Side-chain changes in a nanobody modelled against a Flavobacterium sorting-domain protein

The starting design is a 120-residue nanobody that sits against its target using both its CDR loops and the neighbouring framework face. The target is a T9SS type A sorting domain-containing protein from Flavobacterium sp., possibly a single domain of it.

Target sequence: MWVTSLVASQCGQPTAASLTQQLNITPYPGFPNYRVKLEEISGEDVVTTEEKIFVYSNFKLNQFSIAGSGKNCNVFVAIKLNGVFGDYDTPCDLFTAAAPRTIKPEFKATAYPNSFATNFMIDVKTSGESVVIIKVYDMVRRLIDQREVRVLDIETTTIGERYPSGIYNVVVSQEDTVETVRVVKR

Starting nanobody: EVQLVESGGGLVQAGGSLRLSCAASGFTVSDVAMYWYRQAPGKEREWVAAIIDSGNTYYADSVKGRFTISRDNSKNTVYLQMNSLKPEDTAVYYCNVQGEDEYPDPTRYWGQGTQVTVSS

In silico complex, binder last:
């Protein structure tokens, strides 16, 4: 089942996040926009709210003008499909904490080149040792490629050689962490 | 407004060196991946080098060991140091950044390019 929220490890008890920590939305195949609503809570009251739209399934709290440390917040996620945003699902409760002292490095993925004729490769920043799953979707949400790659092998893994020209969503995940990038085959 | 301005191209003999610069405005170069591409007459544009926001660098096989991409964050500028130049390096060189546009196309801010001509 597809739930429009932050990933499970960042949604629920205990959930504390710094303003600069990368937060991950469970990615939806087919390359939607994500609308995130941040509500600041004081007691039982919503003090302020802000919505932002993101192209990728990740964001940081410091991208919101209302974000501050030491706050209880609700984070809602909605997906834009076929030109229309859906309703928000149940929010994730977050406490905005001071910068983490022992938090694992963020999971980041970047494609190079971002516009390719032959193939592209992925740069992954991770402290984890689990395999990295790479799923590639075309613009009609069809899964066209899937790789399970050891962290050590990422730097030698080429992708996209026989793809038709077009735009592709590349979902890169390791356990519960997810990154989405877009690439263009020429 | 995102702008990229390449400079440093010119005519050089084979075996020579050039340093290209890409001055960026409207965004911070250290926050994003930056790319160099080149296009020779009659050919499609091809990727040359990338520098990721973390500082990791990557190169096309044809330039590995000869070209170095770098950046100077205080000048918001990306460089391409080109050594041991060959006639096949002759091309217009473009720098590129991928936009964070809300939707759609993951393109594409390009500079106007700078011509590099390597004589034999």
């Amino acid at each position: 089942m597809w739930v429009t929220s932050l990933v499970a490890s960042q949604c629920g008890q205990p959930t504390a996040a710094s303003l600069t920590q990368q937060l991950n939305i469970t990615p939806y195949p087919g390359f939607p926009n994500y609308r995130v609503k941040l509500e600041e809570i004081s007691g039982e009251d919503v003090v302020t709210t802000e919505e932002k739209i993101f192209v990728y399934s990740n964001f940081k709290l410091n991208q919101f003008s209302i974000a501050g440390s030491g706050k209880n917040c609700n984070v809602f996620v909605a997906i834009k499909l076929n030109g229309v945003f859906g309703d928000y699902d149940t929010p994730c409760d977050l406490f905005t904490a001071a910068a983490p002292r022992t938090i694992k490095p963020e999971f980041k993925a970047t494609a190079y080149p971002n516009s390719f004729a032959t193939n592209f490769m992925i740069d992954v920043k991770t402290s984890g040792e689990s395999v990295v799953i790479i799923k590639v979707y075309d613009m009609v949400r069809r899964l066209i490629d899937q790789r399970e790659v050891r962290v050590l092998d990422i730097e030698t893994t080429t992708i996209g050689e026989r793809y038709p020209s077009g735009i592709y969503n590349v979902v890169v995940s390791q356990e519960d962490t997810v990154e989405t990038v877009r690439v263009v085959k020429r | 407004e995102v702008q990229l301005v390449e400079s440093g191209g010119g005519l050089v003999q084979a075996g020579g060196s050039l340093r290209l610069s890409c001055a960026a405005s409207g965004f911070t170069v250290s926050d994003v991946a930056m790319y160099w591409y080149r296009q020779a007459p009659g050919k499609e544009r091809e990727w040359v080098a990338a520098i990721i926001d973390s500082g990791n660098t990557y190169y096309a096989d044809s330039v590995k060991g000869r070209f170095t991409i770098s950046r100077d964050n205080s000048k918001n500028t990306v460089y391409l140091q080109m050594n041991s130049l060959k006639p096949e390096d002759t091309a217009v060189y473009y720098c590129n950044v991928q936009g964070e546009d809300e939707y759609p196309d993951p393109t594409r801010y390009w500079g106007q390019g700078t011509q590099v001509t390597v004589s034999s």

Numbering runs sequentially along each chain, without an antibody numbering scheme. All structures and binding outcomes here come from computational prediction, and none is measured.

The binder's Y35, Y37 and W47 gather around the target's A111 to S115, where a strand runs into a loop. In CDR2, I52, N56 and Y58 meet target D123, while D53 forms a salt bridge with target K108. In CDR3, N96 and Q98 hydrogen-bond to target N114, and P106 rests on target R182 and V184. Each step mutates the baseline, the best design so far, and is compared with it.

The first step, Y35L/Q98D, sharply reduces predicted binding, and the model cannot place the variant with confidence. In CDR1, Y35 hydrogen-bonds to the backbone of target A111 and lies against Y112, P113 and N114. Leucine has neither its hydroxyl nor its flat ring, while aspartate shortens and charges the CDR3 side chain that reaches target N114. Either change could be responsible.

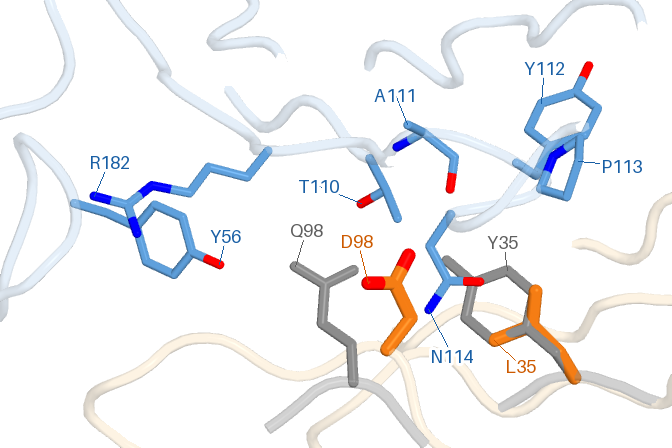
Y35L/Q98D laid onto the baseline pose near target A111 to N114, with old side chains gray, new ones orange and target residues blue. Each close-up shows one of several predicted models, with close polar atoms joined by dashes; the text counts only contacts that most of the models share.

With Q98R, the nanobody is much less likely to bind, by the model. The hydrogen bond from Q98 to target N114 gives way to no reliable pose at all. Arginine is longer and positively charged, and the site may suit a compact, neutral amide better.

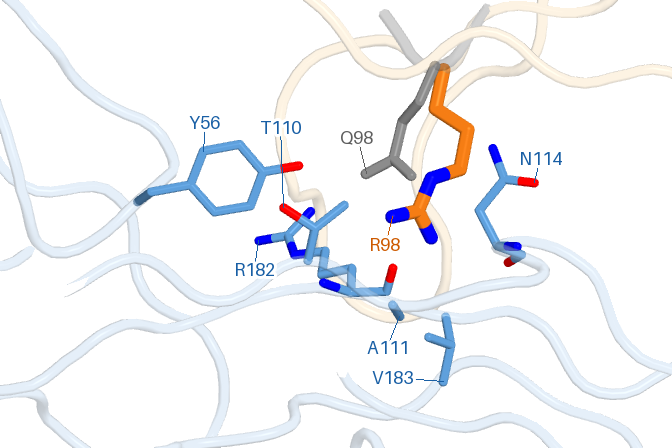
Q98R laid onto the baseline pose, with target Y56, N114 and R182.

A33R, in CDR1, is expected to give a far weaker binder. The alanine only grazes target T110, and the arginine variant has no dependable placement. A residue that makes little contact may still have little room around it.

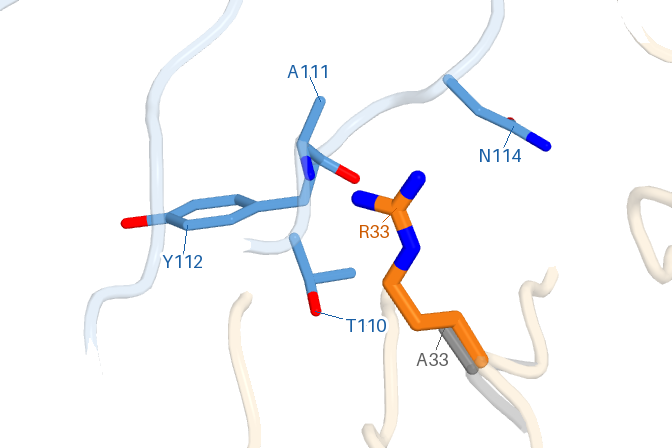
A33R laid onto the baseline pose beside target T110, A111 and Y112.

Next, D53Q improves predicted binding and becomes the baseline. This CDR2 position trades its salt bridge with target K108 for a hydrogen bond to target T110, and the pose shifts. Binder P106 gains packing on target V183 and binder T107 on target N114 and S115, although Q98 loses its hydrogen bond. An exposed salt bridge can be worth little, and the neutral amide may allow a better overall seating.

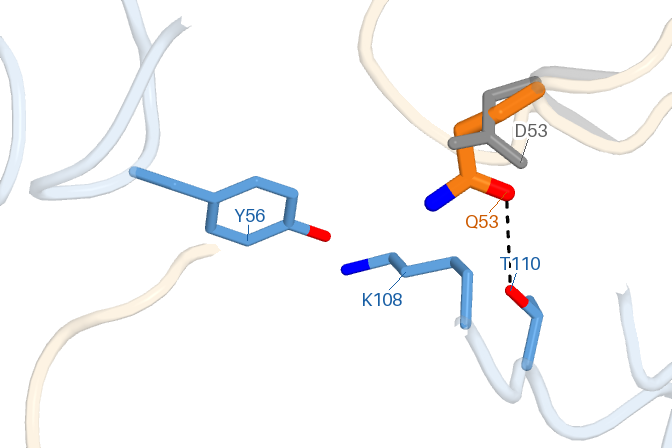
D53Q near target K108 and T110, with the old binder laid onto the new pose.

D31S/D101N reduces predicted binding and is set aside. Binder position 31 loses its faint touch on target Q63. In CDR3, D101 only brushes target F31, whereas N101 packs on target F54 and Y56 and hydrogen-bonds to the backbone of V55, Y56 and N58. The pose moves, however, and binder P106 leaves target R182, V183 and V184. The new contacts apparently do not repay that loss.

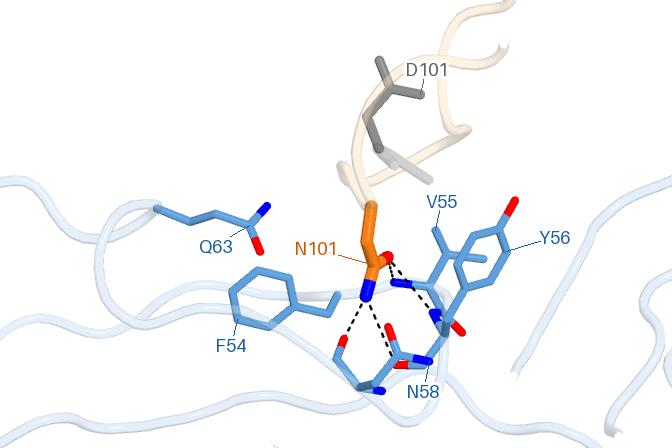
D101N near target F54, V55, Y56 and N58, with the old binder laid onto the new pose.

After T28S/D31S/Y35R/E100G, predicted binding falls steeply and no convincing complex forms. Binder T28, D31 and E100 have little or no contact with the target. The clearest loss is Y35, whose ring on target Y112 to N114 is replaced by a flexible cation, but the other mutations may contribute.

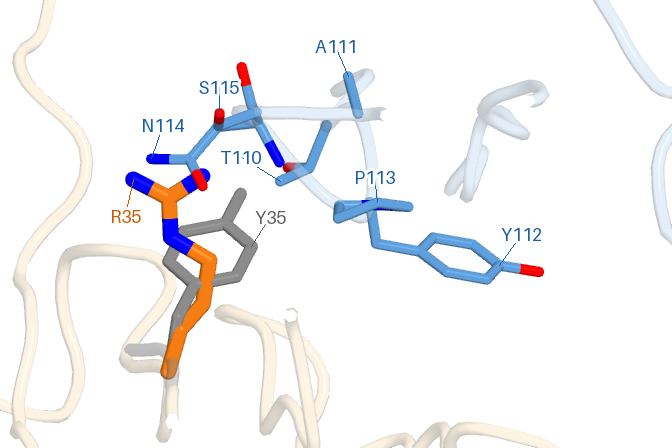
Y35R laid onto the baseline pose along target T110 to S115.

I52Y/Y58F/E100K/Y109H makes binding far less likely in the model, leaving the pose uncertain. Tyrosine adds bulk where I52 fits against target T110 and D123, and phenylalanine removes the hydroxyl that Y58 offers to D123. In CDR3, E100K reverses a charge and Y109H alters a residue with no steady contact. Their effects cannot be separated.

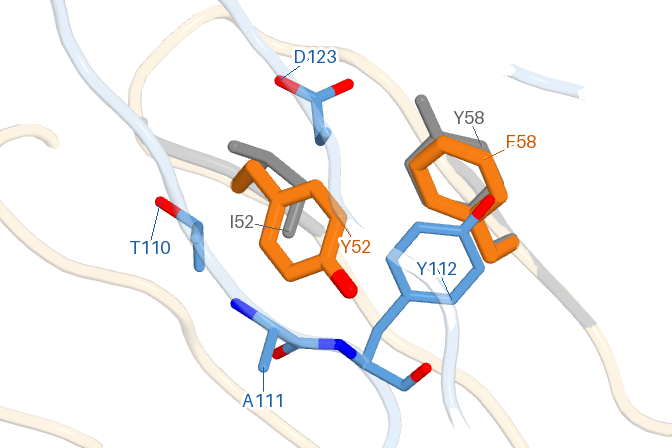
I52Y and Y58F laid onto the baseline pose, with target T110, Y112 and D123.

The variant F27M/T28D/S54T/E100D is expected to be a weaker binder. Neither CDR1 position holds the target before or after. Binder T54 packs on target K125, which serine only skims, and binder N56 gains packing on target D123. The shortened acid at 100 remains marginal, near target N33, I53 and V55. These contacts do not explain the decline.

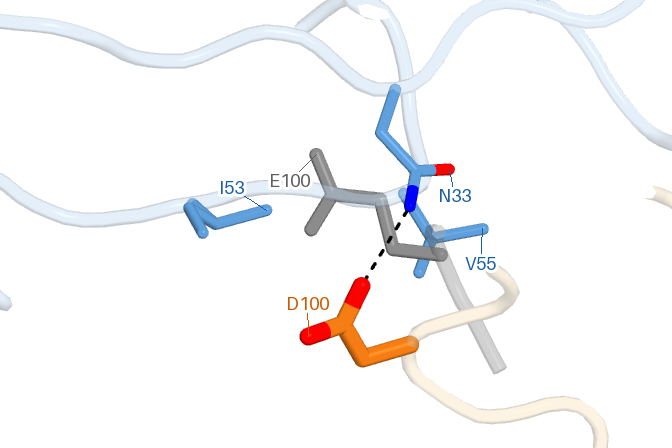
E100D near target N33, I53 and V55, with the old binder laid onto the new pose.

Q53D/E100G/T107G/R108G brings a large reduction in predicted binding, with no trustworthy pose. It removes the glutamine that bonds to target T110 and the threonine that packs on target N114 and S115. The starting design docks with D53, so that reversal is probably not the whole cause. The added glycines may also leave CDR3 too flexible.

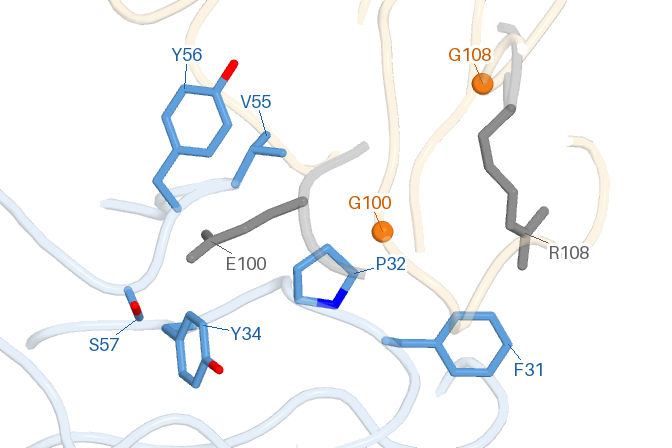
E100G and R108G laid onto the baseline pose, with target F31, Y34, V55 and Y56.

A33L/Y35H is likewise expected to bind far more weakly, and its placement is unresolved. Leucine enlarges the small residue beside target T110. Histidine keeps an aromatic ring at 35 but is probably too short to reproduce tyrosine's bond to the target A111 backbone.

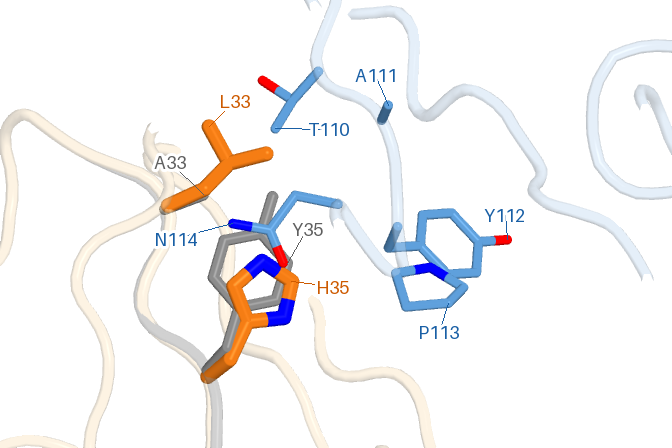
A33L/Y35H laid onto the baseline pose beside target T110 to N114.

E100T alone greatly reduces predicted binding, and the model no longer settles on a pose. Since E100 makes only glancing contact with target V55, the contacts offer no explanation. Its charge or its influence on CDR3 shape may matter: variants with glycine, lysine or threonine here all lose the pose, while the one with aspartate keeps it.

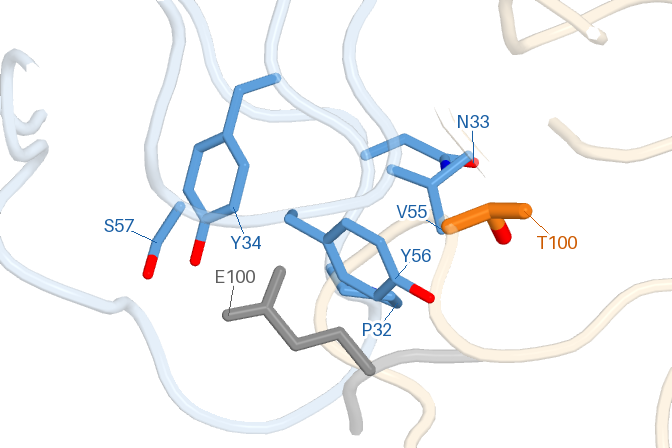
E100T laid onto the baseline pose near target N33, V55 and Y56.

With I52L/S54W/Y103W/D105G, the nanobody is more likely to bind, by the model, and all four mutations are carried forward. L52 keeps the packing on target T110 and D123. Where S54 hardly reaches the target, W54 spreads across K108 to T110 and D123 to K125 and hydrogen-bonds to D123. A broad indole suits such a strand surface, covering the nonpolar parts of its side chains while offering an NH to the acid.

In CDR3, position 103 exchanges a backbone hydrogen bond with target R182 for packing on target F31 and V55, and G105 gives up a salt bridge with target R186. As the pose shifts, binder R45 and R108 gain hydrogen bonds to target R186 and S115 respectively, while binder P106 and T107 lose some packing. W54 is a plausible contributor, though it is not tested alone.

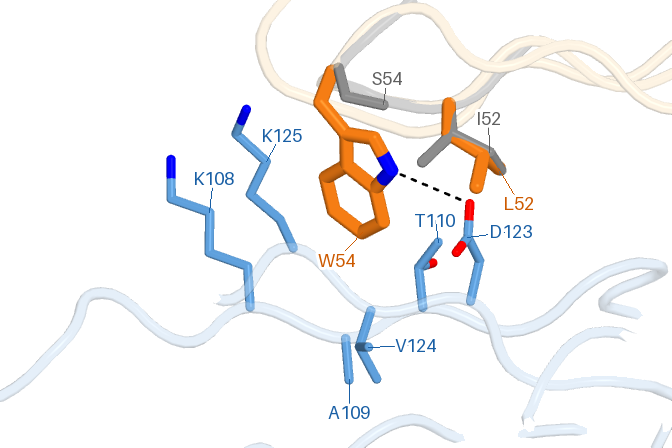
I52L and S54W against target K108 to T110 and D123 to K125, with the old binder laid onto the new pose.

W54S/W103F strongly reduces predicted binding. Serine retains only a trace of contact with target D123, and phenylalanine leaves target F31 and V55, just skimming N33. The pose shifts and binder R108 loses its bond to target S115. This supports the value of the tryptophans together, without showing which matters more.

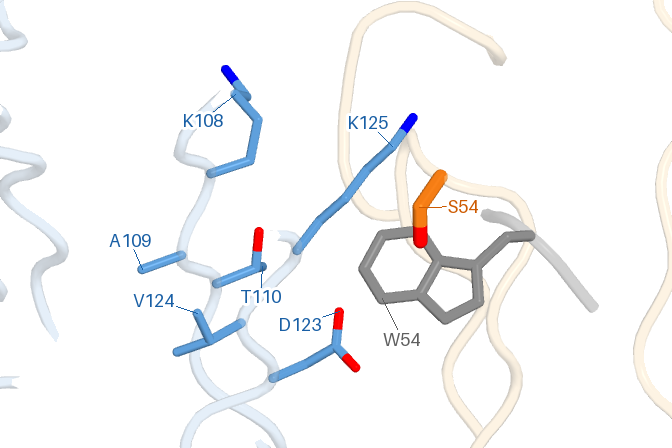
W54S with target K108 to T110 and D123 to K125.

For Y35W/E102L, the model expects a much weaker binder and finds no secure pose. E102 in CDR3 is only lightly in touch with target R182, though leucine removes a charge complementary to it. Tryptophan at 35 is larger than tyrosine and lacks its hydroxyl, so it may fit poorly against target A111 to N114.

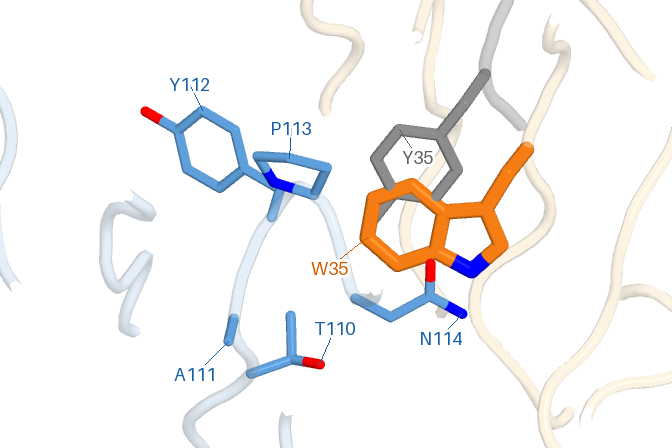
Y35W beside target T110 to N114.

Predicted binding improves with G99D/D101G, which becomes the baseline. D99 packs on target F31, where glycine has no steady contact, while position 101 stays peripheral, near target P27 and R182. Binder Q98 regains its hydrogen bond to target N114 and also packs on it, and W103 now lies on target D138, M139, R141 and N169. Moving the glycine along CDR3 may let the loop take a better-fitting shape.

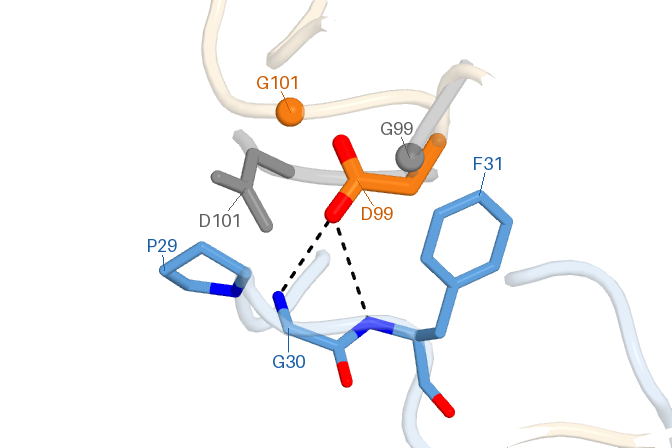
G99D/D101G near target P29, G30 and F31, with the old binder laid onto the new pose.

D31F/Y35R/Y58K/W103Y leaves the nanobody far less likely to bind in the prediction, without a credible pose. Binder position 31 has no steady contact to lose, but the other mutations each disturb an aromatic contact: Y35 on target Y112 to N114, Y58 on target Y112 and D123, and W103 around target M139. Lysine could in principle pair with D123, but that does not rescue this combination.

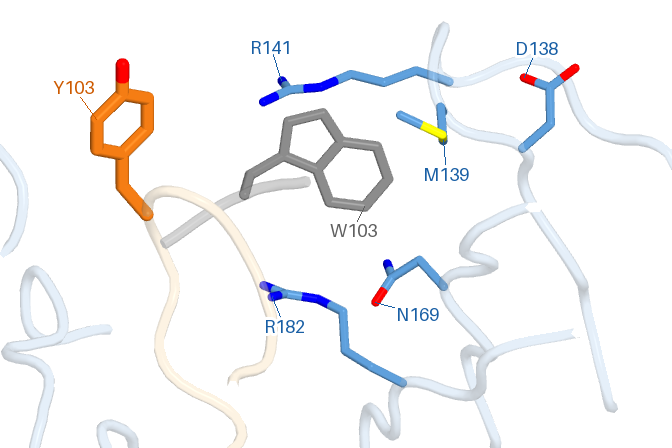
W103Y laid onto the baseline pose among target D138, M139, R141 and N169.

V32L leaves predicted binding essentially unchanged, and the baseline keeps valine. Both residues at this CDR1 position only graze target Y56, and binder E100 gains some packing on target R182. The edge of the interface seems to tolerate the extra carbon without benefiting.

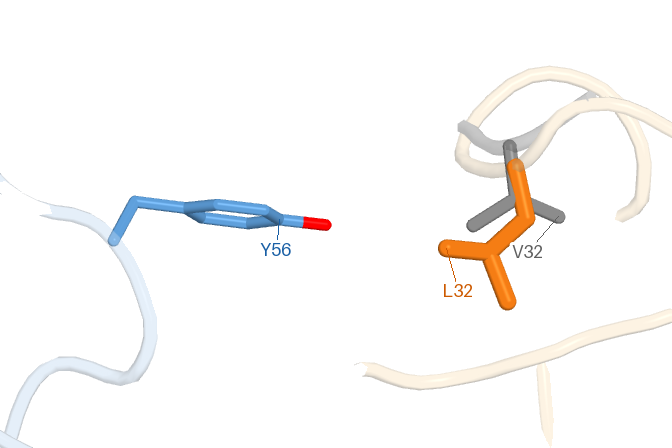
V32L beside target Y56, with the old binder laid onto the new pose.

Q53V/N56D/W103P/G105Y cuts predicted binding severely, and the pose becomes unreliable. Q53 by now has little contact with target T110, but N56D puts an acid where asparagine hydrogen-bonds to target D123, inviting repulsion. Proline removes the indole packed around target M139, and tyrosine adds bulk near target I167 and R182. Any of these could contribute.

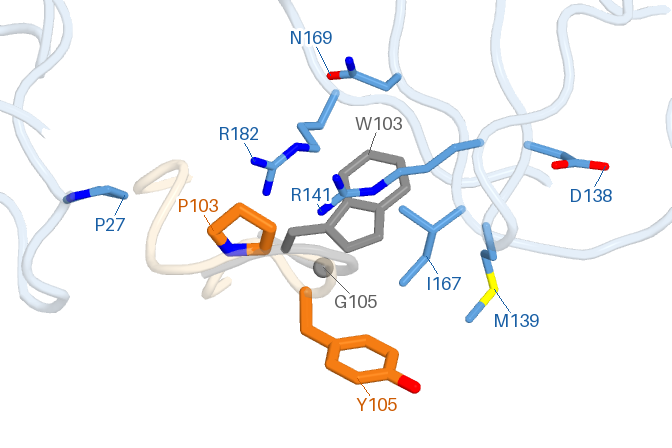
W103P and G105Y laid onto the baseline pose, with target M139, R141, I167 and R182.

The best design overall carries I52L/D53Q/S54W/G99D/D101G/Y103W/D105G. It has a confidently modelled interface and is expected to be a far stronger binder than the start.

Final nanobody: EVQLVESGGGLVQAGGSLRLSCAASGFTVSDVAMYWYRQAPGKEREWVAAILQWGNTYYADSVKGRFTISRDNSKNTVYLQMNSLKPEDTAVYYCNVQDEGEWPGPTRYWGQGTQVTVSS

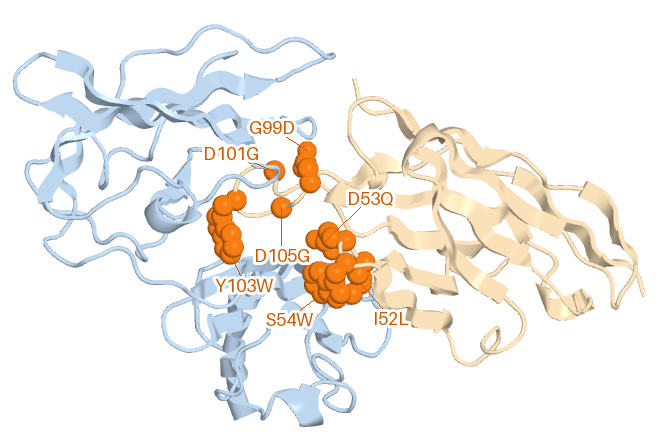
The whole final complex, with the target pale blue, the binder pale orange and side chains that differ from the start as orange spheres.

For this target, the predictions favor an aromatic and polar cradle around its A111 to S115 segment, formed by binder Y35, Y37 and W47, with the neutral amides N96 and Q98 bonding to target N114. Every variant replacing Y35 loses its pose, although each carries other mutations too. On the target strands bearing T110 and D123, they favor an aliphatic residue at binder position 52, glutamine over aspartate at 53, tryptophan at 54, and hydrogen-bond donors at 56 and 58. In CDR3, the preferred arrangement has W103 and P104 on target M139, P106 on target I167 and R182, acids at 99 and 100, and glycines at 101 and 105.

The clearest changes to avoid, each tested alone, are arginine at binder position 33 or 98 and threonine at 100. Combined mutations also argue against shrinking both tryptophans or placing an acid opposite target D123. The predictions do not reward added contacts as such, and a lightly contacting residue is not necessarily free to change.